The target is a CoA-binding domain-containing protein, possibly just one domain of it: MSILVNKFSKIIVQGFTGKEGSFHSKKMISYGTPIIGGVTPGKGGKTHLGKPVFNTVEEAVKKLNANVSIIFVPPMFAYDAIIESIDSGIKIIVCITEGIPISDMLKIKNYINFKKK

The starting design is an antibody Fv, with heavy (H:) and light (L:) chains each numbered sequentially: VH: DVQLQESGPSLVKPSQTLSLTCSVTGDSHKIHSWSWIRKFPGNRLEYMGYVNYKGYTRYNPSLKSRISITRDTSKNQYYLDLNSVTTEDTATYYCANRELDYWGQGTLVTVSA VL: DIVLTQSPATLSVTPGNSVSLSCRASQSIRYYLHWYQQKSHESPRLLIKYADERESGIPSRFRGRGRGTRFRLSINSVETEDFGMYFCQQFQQFPATFGGGTKLEIK

The predicted pose of the binder on its target:
């Protein structure tokens, strides 16, 4: 969404070093999308596609002031990745992962409602 | 290098709580989420659940409310509590990261009177 | 839960020959499947991730293939250190589940 994401967005990719994350991030960077880093647990401190990799979203927010997260983690982990971004203060979450169970999406919605309370 | 080591009793009586500790040494900063897996006699593996760096947990529904996974990040230790055990809980228990890249050596726990 | 069915349960092979192990999923898991090796008295070792990507340090004689519900692990020219148990594991949905294993043993 060009309205929600612009040249001033500070975008990180969750699942950055994975199969989908690498493929799509390379294309987005070539297109000029302002990807400033990525998150892959266990790969923190490395560089991928010329960008820093962090172990957690919280680290990326603290170090880079990330405000948008694009999620390419496997479906099994997408719930956790979305909750992590919400709790780390990410403003816009773009979840591209296919096949996320409906029950996990309902849990995410309930979690968002809980945090509002 | 990351080293994971399970510790705890090798024998637990039925109806008691099975409690295990996973200690992490070496490059512990590479591990941010922790899981427990068990291998039953007959080579059946079961993913029990995990806890992440913010304390969020997910548990296998097969274990219902019997399982608790907790952590003490100041000690680099992660804990499994399995309540109300029966002989069917006899298994080799492994700690690992959530993604199952790093595994401990495993510890055999026998549930017997 | 997604059920993974491995076959055969036991596979006897003479070193130097090639083998293929099967893993079938009860529903599509796309390519979200890992293969592990477990030798006697050791913890599982990740061999293949995402159905076809060898983990660092894994010999090229190990090859994975498949997508959807049918997956195979091939070992070309089996070596003596390859004998042990092999498990597939899906990570399409929680909880992760494992196949029942294939024991690779010397003929």
């Amino acid at each position: 969404m060009s309205i929600l994401v612009n040249k001033f967005s500070k975008i990180i990719v969750q699942g950055f070093t994975g199969k989908e994350g690498s493929f799509h991030s390379k294309k987005m960077i070539s297109y000029g999308t302002p990807i400033i880093g990525g998150v892959t647990p266990g790969k923190g401190g490395k560089t991928h596609l010329g960008k820093p990799v962090f172990n957690t979203v919280e680290e990326a927010v603290k170090k880079l002031n990330a405000n948008v997260s694009i999620i390419f983690v496997p479906p099994m982990f997408a719930y956790d990745a979305i909750i992590e971004s919400i709790d780390s203060g990410i403003k816009i979450i773009v979840c591209i992962t296919e096949g996320i169970p409906i029950s996990d999406m309902l849990k995410i919605k309930n979690y968002i409602n809980f945090k509002k309370k | 290098d990351v080293q994971l080591q399970e510790s705890g009793p090798s024998l637990v009586k039925p109806s008691q709580t099975l409690s295990l500790t996973c200690s992490v040494t070496g490059d512990s900063h590479k591990i941010h989420s922790w899981s427990w897996i068990r291998k039953f006699p007959g080579n059946r593996l079961e993913y029990m659940g995990y806890v992440n760096y913010k304390g969020y947990t997910r548990y296998n529904p097969s274990l219902k409310s019997r399982i608790s996974i907790t952590r003490d990040t100041s000690k680099n230790q992660y804990y499994l509590d399995l309540n109300s055990v029966t002989t069917e809980d006899t298994a080799t228990y492994y700690c690992a990261n959530r993604e199952l890249d790093y595994w401990g050596q495993g510890t055999l726990v026998t549930v017997s009177a | 839960d997604i059920v993974l069915t491995q076959s055969p349960a036991t596979l006897s092979v003479t070193p130097g020959n090639s083998v293929s192990l099967s893993c079938r999923a009860s529903q599509s898991i796309r390519y979200y499947l890992h293969w592990y090796q477990q030798k006697s008295h050791e913890s599982p070792r990740l061999l293949i991730k995402y159905a076809d990507e060898r983990e660092s340090g894994i010999p090229s004689r190990f090859r994975g293939r498949g997508r959807g519900t049918r997956f195979r692990l091939s070992i070309n020219s089996v070596e003596t250190e390859d004998f042990g148990m092999y498990f597939c594991q899906q990570f399409q949905q929680f909880p992760a589940t494992f196949g029942g294993g294939t024991k690779l043993e010397i003929k």

All structures and binding outcomes here come from computational prediction, not from measurement.

Step 1 changes H:asparagine 52 to serine, L:tyrosine 50 to serine and L:phenylalanine 94 to leucine. Predicted binding is unchanged, so the starting design remains the parent, the best design so far. Among target residues, which carry no prefix, Pro74 loses the ring of L:Tyr50, while Lys19 gains a backbone hydrogen bond with L:Ser50. H:Ser52 gives up a marginal contact with Asp80, and L:Leu94 still covers Met76. Gains and losses may cancel.

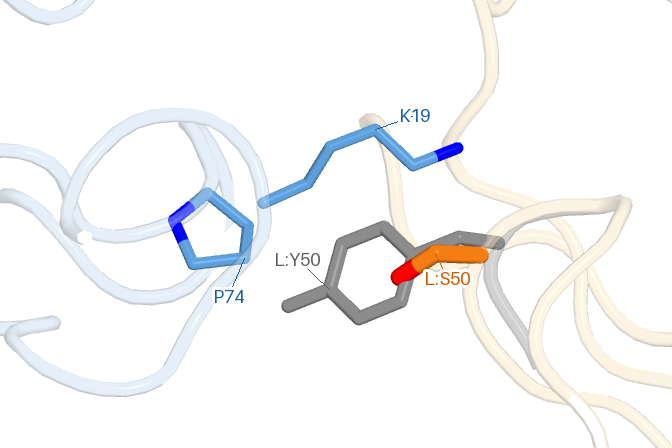
L:tyrosine 50 to serine near Lys19 and Pro74, with the old side chain gray, the new one orange and target residues blue. Each close-up shows one of several predicted models, with close polar atoms joined by dashes; only those that persist from model to model count as bonds in the text.

Step 2 takes H:tyrosine 50 to phenylalanine and H:arginine 98 to lysine. The variant scores level with the parent and is set aside. Both substitutions are conservative: the ring still rests against Asp80, and lysine, like arginine, lies along Phe77 and forms a salt bridge with Asp80. The tyrosine hydroxyl appears dispensable.

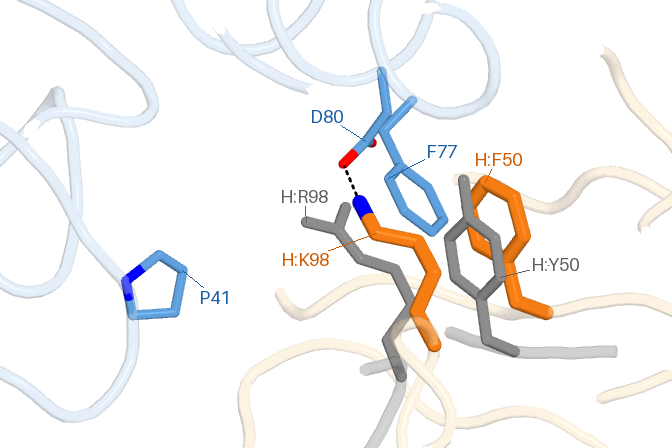
H:arginine 98 to lysine and H:tyrosine 50 to phenylalanine, with Pro41, Phe77 and Asp80.

In step 3, H:tyrosine 50 goes to arginine and H:asparagine 52 to lysine. The pair is predicted to bind more weakly and is dropped. H:Arg50 forms a salt bridge with Asp80 and H:Lys52 with Glu84, but H:Arg98 loses its own bridge to Asp80. Crowded positive charges may compete for one partner, and each pays a price for shedding water. An acidic patch does not reward every added cation.

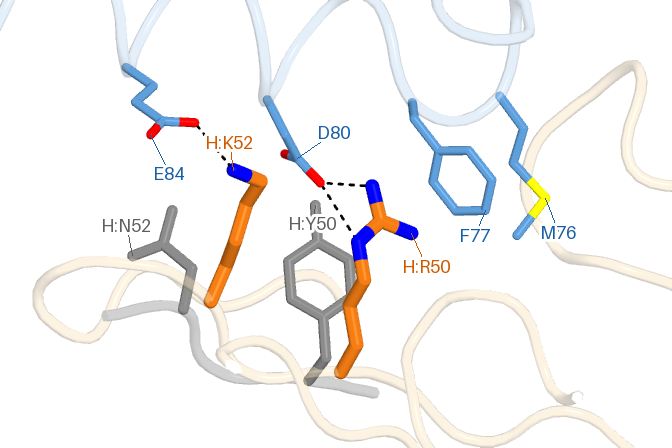
H:tyrosine 50 to arginine and H:asparagine 52 to lysine, with Met76, Phe77, Asp80 and Glu84.

Step 4 changes H:tyrosine 50 and H:asparagine 52 to serine, and H:tyrosine 56 to leucine. Predicted binding holds steady, and the parent stays. Neither serine keeps a lasting hold on the target. H:Leu56 cannot make the tyrosine's hydrogen bond to Asp87, but it spreads over Tyr79, Asp80 and Ile83, which may compensate.

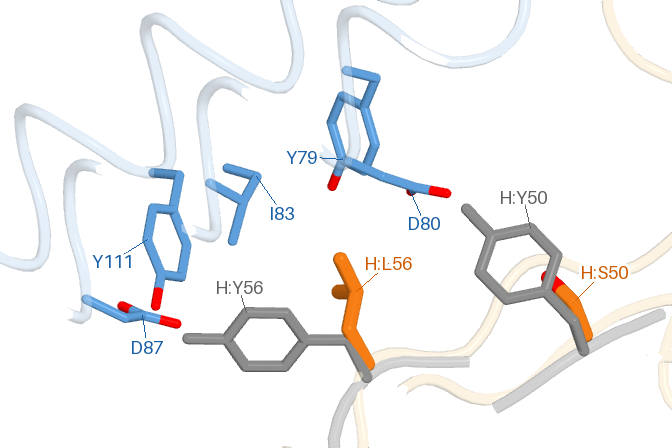
H:tyrosine 56 to leucine and H:tyrosine 50 to serine, with Tyr79, Asp80, Ile83, Asp87 and Tyr111.

Step 5 combines H:asparagine 52 to phenylalanine, L:tyrosine 50 to phenylalanine and L:glutamine 93 to alanine. The score is about the same, so none is kept. H:Phe52 settles against Asp80 and Glu84, while L:Phe50 only grazes Pro74 and L:Ala93 removes little of an already faint contact. A nonpolar ring probably gains little from covering carboxylates.

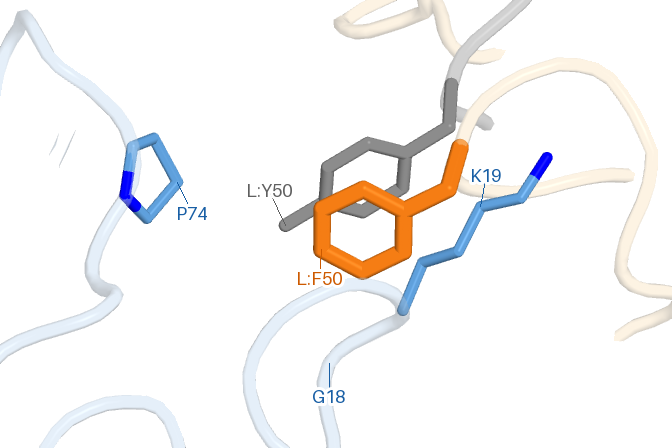
L:tyrosine 50 to phenylalanine, with Gly18, Lys19 and Pro74.

Step 6 changes L:arginine 30 to lysine and L:tyrosine 31 to glutamate. Predicted binding is unchanged, as is the parent. Lysine preserves the salt bridge with Glu98. L:Tyr31 lay against Lys19 and Glu20 and hydrogen-bonded to the latter, whereas glutamate puts a like charge beside Glu20. Water may screen that repulsion.

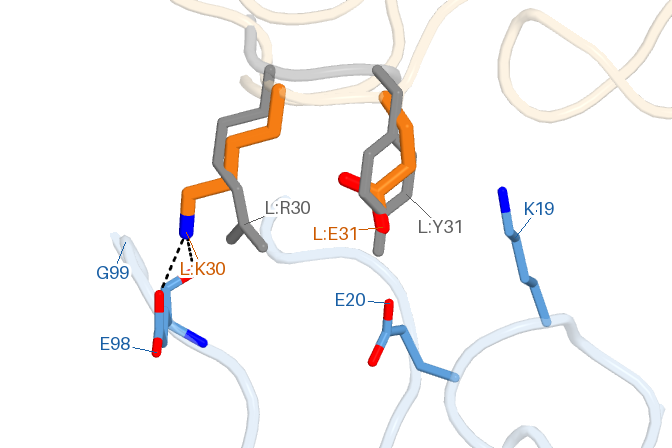
L:tyrosine 31 to glutamate and L:arginine 30 to lysine, with Lys19, Glu20, Glu98 and Gly99.

Step 7 pairs L:tyrosine 31 to glutamate with L:aspartate 52 to leucine. It ties with the parent by the score and is not retained. The glutamate again sits near Glu20, and L:Leu52 abandons the aspartate's light touch on Lys19. With step 6, this suggests that the Lys19–Glu20 region is forgiving.

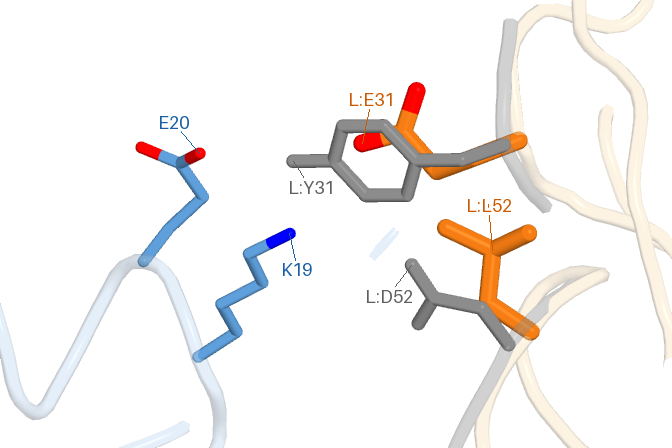
L:tyrosine 31 to glutamate and L:aspartate 52 to leucine, with Lys19 and Glu20.

Step 8 changes H:arginine 98 to histidine, L:arginine 30 to isoleucine and L:tyrosine 32 to arginine. Predicted binding is reduced, and the parent stands. Histidine, usually uncharged, stays against Phe77 but loses the bridge to Asp80, and isoleucine loses the one to Glu98. L:Arg32 keeps the tyrosine's contacts with Pro74 and Pro75 and pairs with Glu20, apparently without making up the deficit.

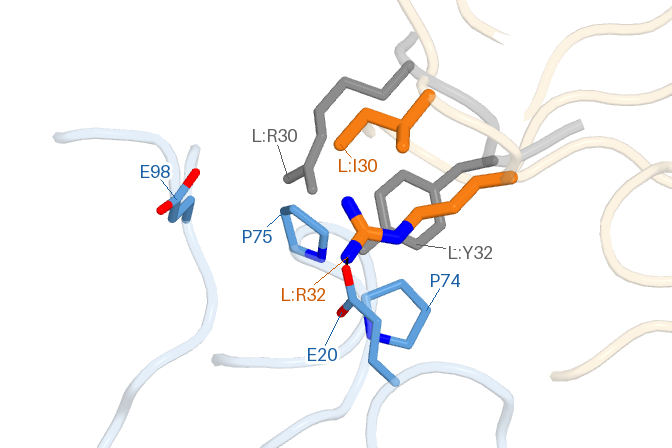
L:tyrosine 32 to arginine and L:arginine 30 to isoleucine, with Glu20, Pro74, Pro75 and Glu98.

Step 9 takes H:histidine 29 to serine and H:tyrosine 56 to arginine. This design is predicted to bind more tightly and becomes the parent. Position 29 loses a backbone hydrogen bond with Asn55. H:Arg56 keeps the contact with Ile83 and turns the hydrogen bond to Asp87 into a salt bridge. Arginine suits such a site, with a hydrocarbon stem for isoleucine and a charged tip for aspartate. It is the likelier source of the gain, though it is not tested alone.

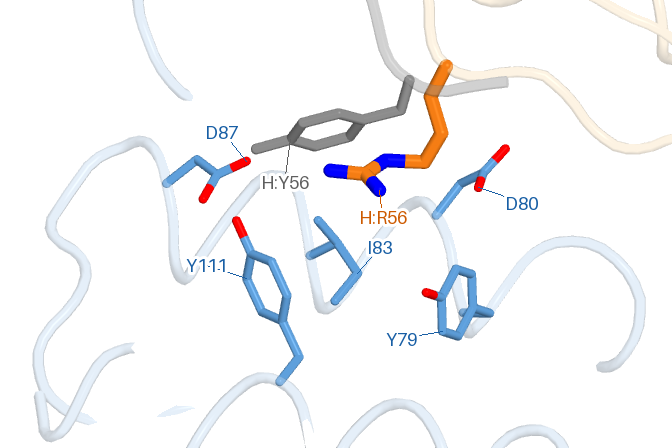
H:tyrosine 56 to arginine, with Tyr79, Asp80, Ile83, Asp87 and Tyr111.

Step 10 changes L:tyrosine 31 to asparagine, L:phenylalanine 91 to leucine and L:glutamine 93 to isoleucine. Predicted binding does not move, and the step 9 parent remains. L:Leu91 reaches Met76 as well as Pro74, and L:Ile93 leans on Pro101. These nonpolar gains may be offset as L:Asn31 lets go of Lys19 and Glu20 and several neighboring contacts fade.

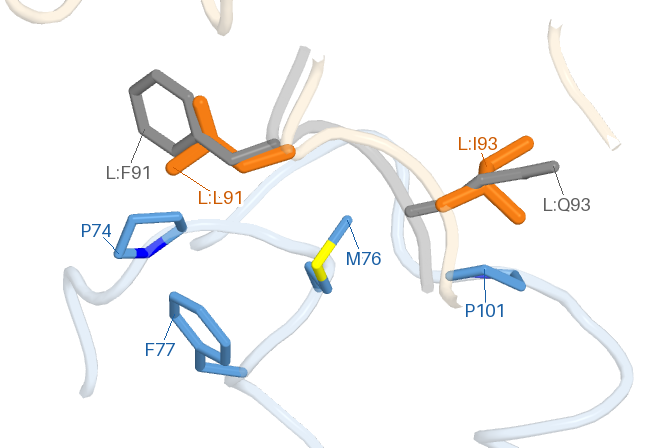
L:phenylalanine 91 to leucine and L:glutamine 93 to isoleucine, with Pro74, Met76, Phe77 and Pro101.

Step 11 brings together H:histidine 32 to proline, H:tyrosine 50 to phenylalanine and L:phenylalanine 91 to leucine. Predicted binding is improved, and all three pass into the new parent. H:Pro32 keeps Pro41 and trades Asn55 for Thr56, while backbone hydrogen bonds form from H:Ser29 to Asn55 and from H:Lys30 to Gly42. L:Leu91 shifts from Pro74 to Met76, adding a bond between backbones. Asp80 loses its hydrogen bond with H:Tyr50 and its bridge with H:Arg98. Proline may steady its loop in a useful shape. The other two substitutions appeared in neutral steps, but that does not isolate it.

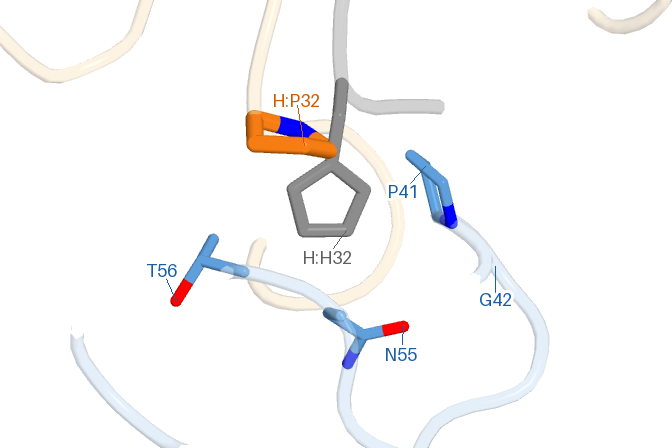
H:histidine 32 to proline, with Pro41, Gly42, Asn55 and Thr56.

Step 12 changes H:arginine 56 to isoleucine, L:arginine 30 to isoleucine and L:leucine 91 to aspartate. The variant is far inferior by the score and is discarded. H:Ile56 keeps Ile83 but loses the bridge to Asp87 and the hydrogen bond that arginine makes with Tyr111 in this parent. L:Ile30 releases Glu98. L:Asp91 loses the backbone bond and presses a charge against nonpolar Met76. Any of these could be costly.

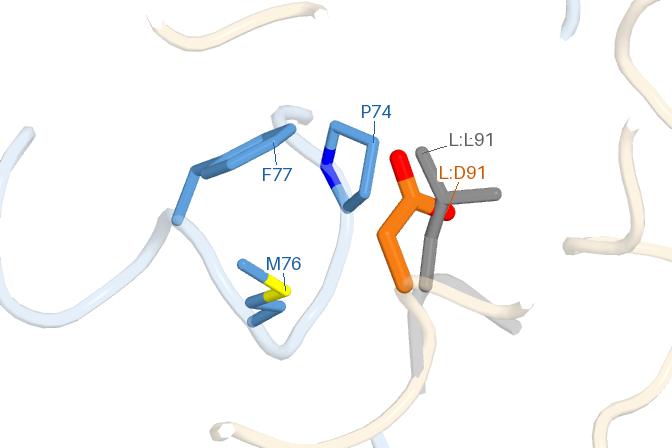
L:leucine 91 to aspartate, with Pro74, Met76 and Phe77.

In step 13, H:tyrosine 53 becomes phenylalanine, L:tyrosine 31 glutamine and L:leucine 91 methionine. Predicted binding is reduced, so the parent is kept. H:Phe53 still lies across Thr56, Glu58 and Glu84 but has no hydroxyl to bond with Glu84. L:Gln31 loses the hydrogen bond to Glu20, while L:Met91 retains leucine's contacts and adds Phe77. Since L:31 tolerated earlier changes, the missing hydroxyl at H:53 is a reasonable suspect.

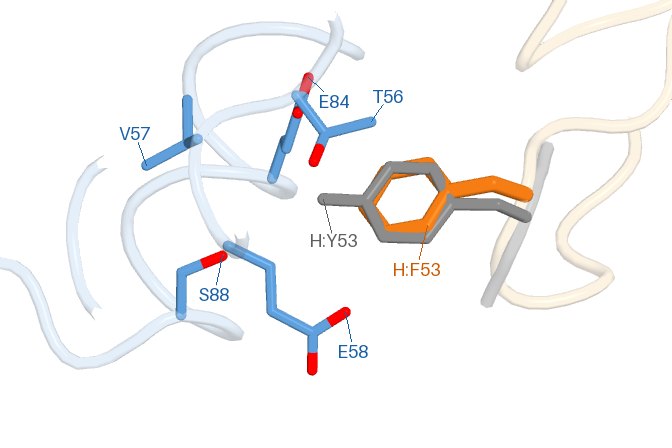
H:tyrosine 53 to phenylalanine, with Thr56, Val57, Glu58, Glu84 and Ser88.

Step 14 changes H:tyrosine 53 to phenylalanine, L:tyrosine 31 to tryptophan and L:leucine 91 to isoleucine. It is predicted to bind more weakly than the parent and is dropped. Tryptophan rests on Glu20 without a hydrogen bond, and isoleucine keeps Met76 while adding Pro74. The Glu84 bond is missing again, which strengthens the suspicion, although both steps also replace L:Tyr31 and L:Leu91 and lose a bridge between H:Arg58 and Asp80.

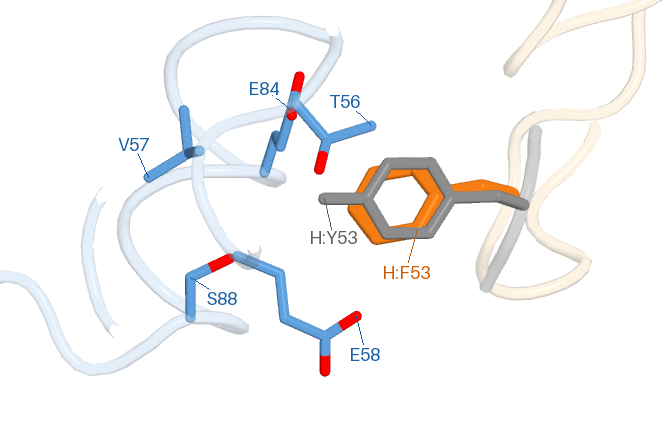
H:tyrosine 53 to phenylalanine in this variant, with Thr56, Val57, Glu58, Glu84 and Ser88.

Step 15 takes H:proline 32 to histidine, H:phenylalanine 50 to tyrosine and H:arginine 56 to histidine. The result is inferior by the score and is not adopted. H:His32 exchanges Pro41 for Asn55, and H:Lys30 comes away from Gly42, consistent with proline positioning this loop. H:Tyr50 still meets Asp80. H:His56 touches Ile83 and Tyr111 but offers Asp87 only a hydrogen bond in place of the salt bridge.

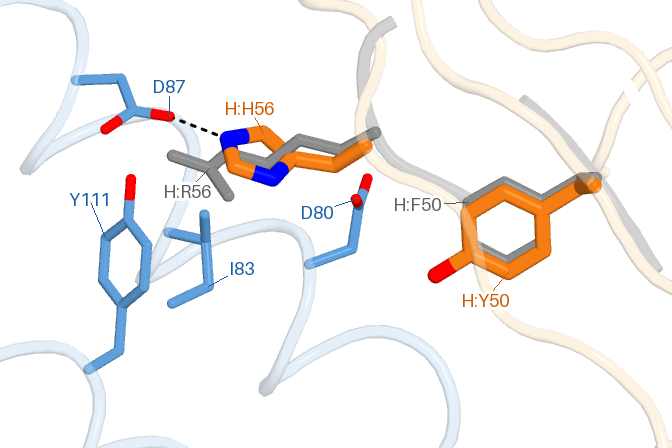
H:arginine 56 to histidine and H:phenylalanine 50 to tyrosine, with Asp80, Ile83, Asp87 and Tyr111.

Step 16 changes H:tryptophan 34 to valine, L:tyrosine 32 to leucine and L:phenylalanine 94 to tryptophan. Predicted binding is improved, making this the parent. The larger ring of L:Trp94 spans Met76 and Phe77, and H:Phe50 now meets Phe77 too. L:Leu32 keeps Pro75 and gives up Pro74, which L:Leu91 picks up. Fuller coverage of this nonpolar patch plausibly outweighs the loss of L:Gln92's contacts and the H:Arg58 bridge to Asp80. Neither residue at H:34 engages the target, so contacts do not reveal its role.

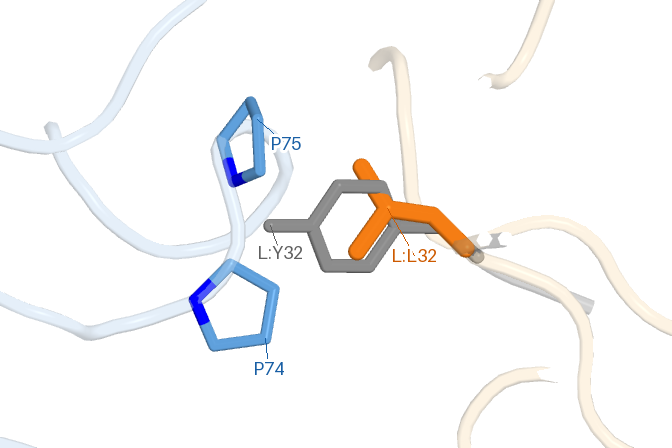
L:tyrosine 32 to leucine, with Pro74 and Pro75.

Step 17 changes H:glutamate 99 to aspartate and L:leucine 91 to threonine. Predicted binding is sharply reduced, and the parent stands. The shorter H:Asp99 no longer reaches Pro41. L:Thr91 still touches Met76 but loses the backbone bond, and both it and L:Tyr50 lose Pro74. As in step 12, a large drop accompanies a small polar residue at L:91, though neither step isolates it.

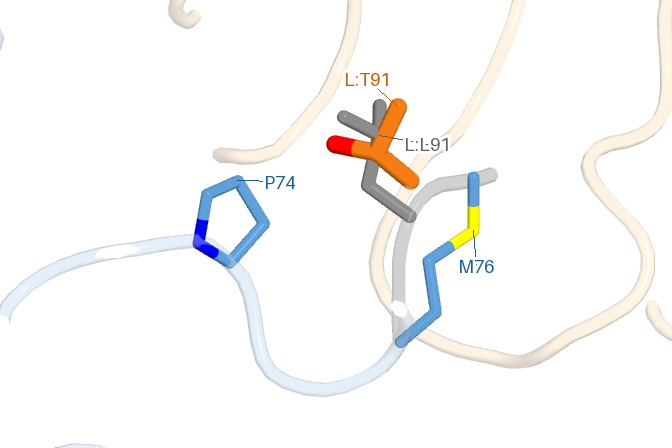
L:leucine 91 to threonine, with Pro74 and Met76.

The best design overall comes from step 16 and carries the substitutions of steps 9, 11 and 16. It is far superior to the start by the score, and its interface is predicted with confidence.

Its sequence is: VH: DVQLQESGPSLVKPSQTLSLTCSVTGDSSKIPSVSWIRKFPGNRLEYMGFVNYKGRTRYNPSLKSRISITRDTSKNQYYLDLNSVTTEDTATYYCANRELDYWGQGTLVTVSA VL: DIVLTQSPATLSVTPGNSVSLSCRASQSIRYLLHWYQQKSHESPRLLIKYADERESGIPSRFRGRGRGTRFRLSINSVETEDFGMYFCQQLQQWPATFGGGTKLEIK

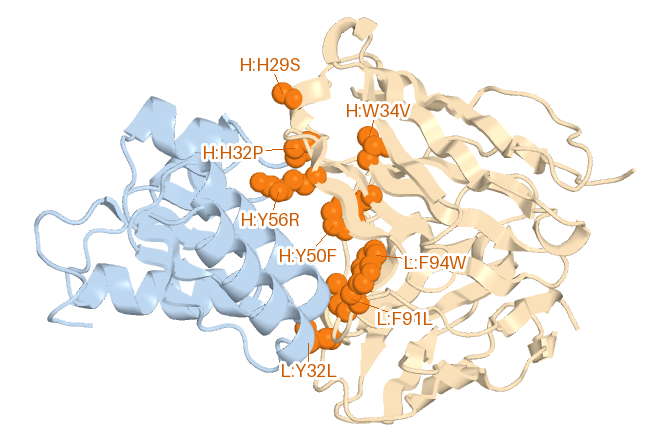
The whole final complex, with the target pale blue, the binder pale orange and side chains that differ from the start as orange spheres.

The predictions favor a binder that covers the target's nonpolar stretch from Pro74 to Phe77 with hydrophobic side chains: leucine at L:32 and L:91, tryptophan at L:94 and phenylalanine at H:50. Around it, they favor well-placed partners for the target's acids: arginine at H:56 for Asp87, tyrosine at H:53 for Glu84, and arginine or lysine at L:30 for Glu98. H:Lys54 and H:Arg58 add bridges to Glu58 and Asp104, although neither is varied here. Proline at H:32 is favored against Pro41 and Thr56, with the nearby backbone bonding to Gly42 and Asn55.

The predictions are more relaxed about the residues facing Lys19 and Glu20. They disfavor variants with a small polar or charged residue at L:91, extra cations crowded around Asp80, or no partner for Glu84 or Glu98. Because every step combines substitutions, these preferences for single positions remain inferences.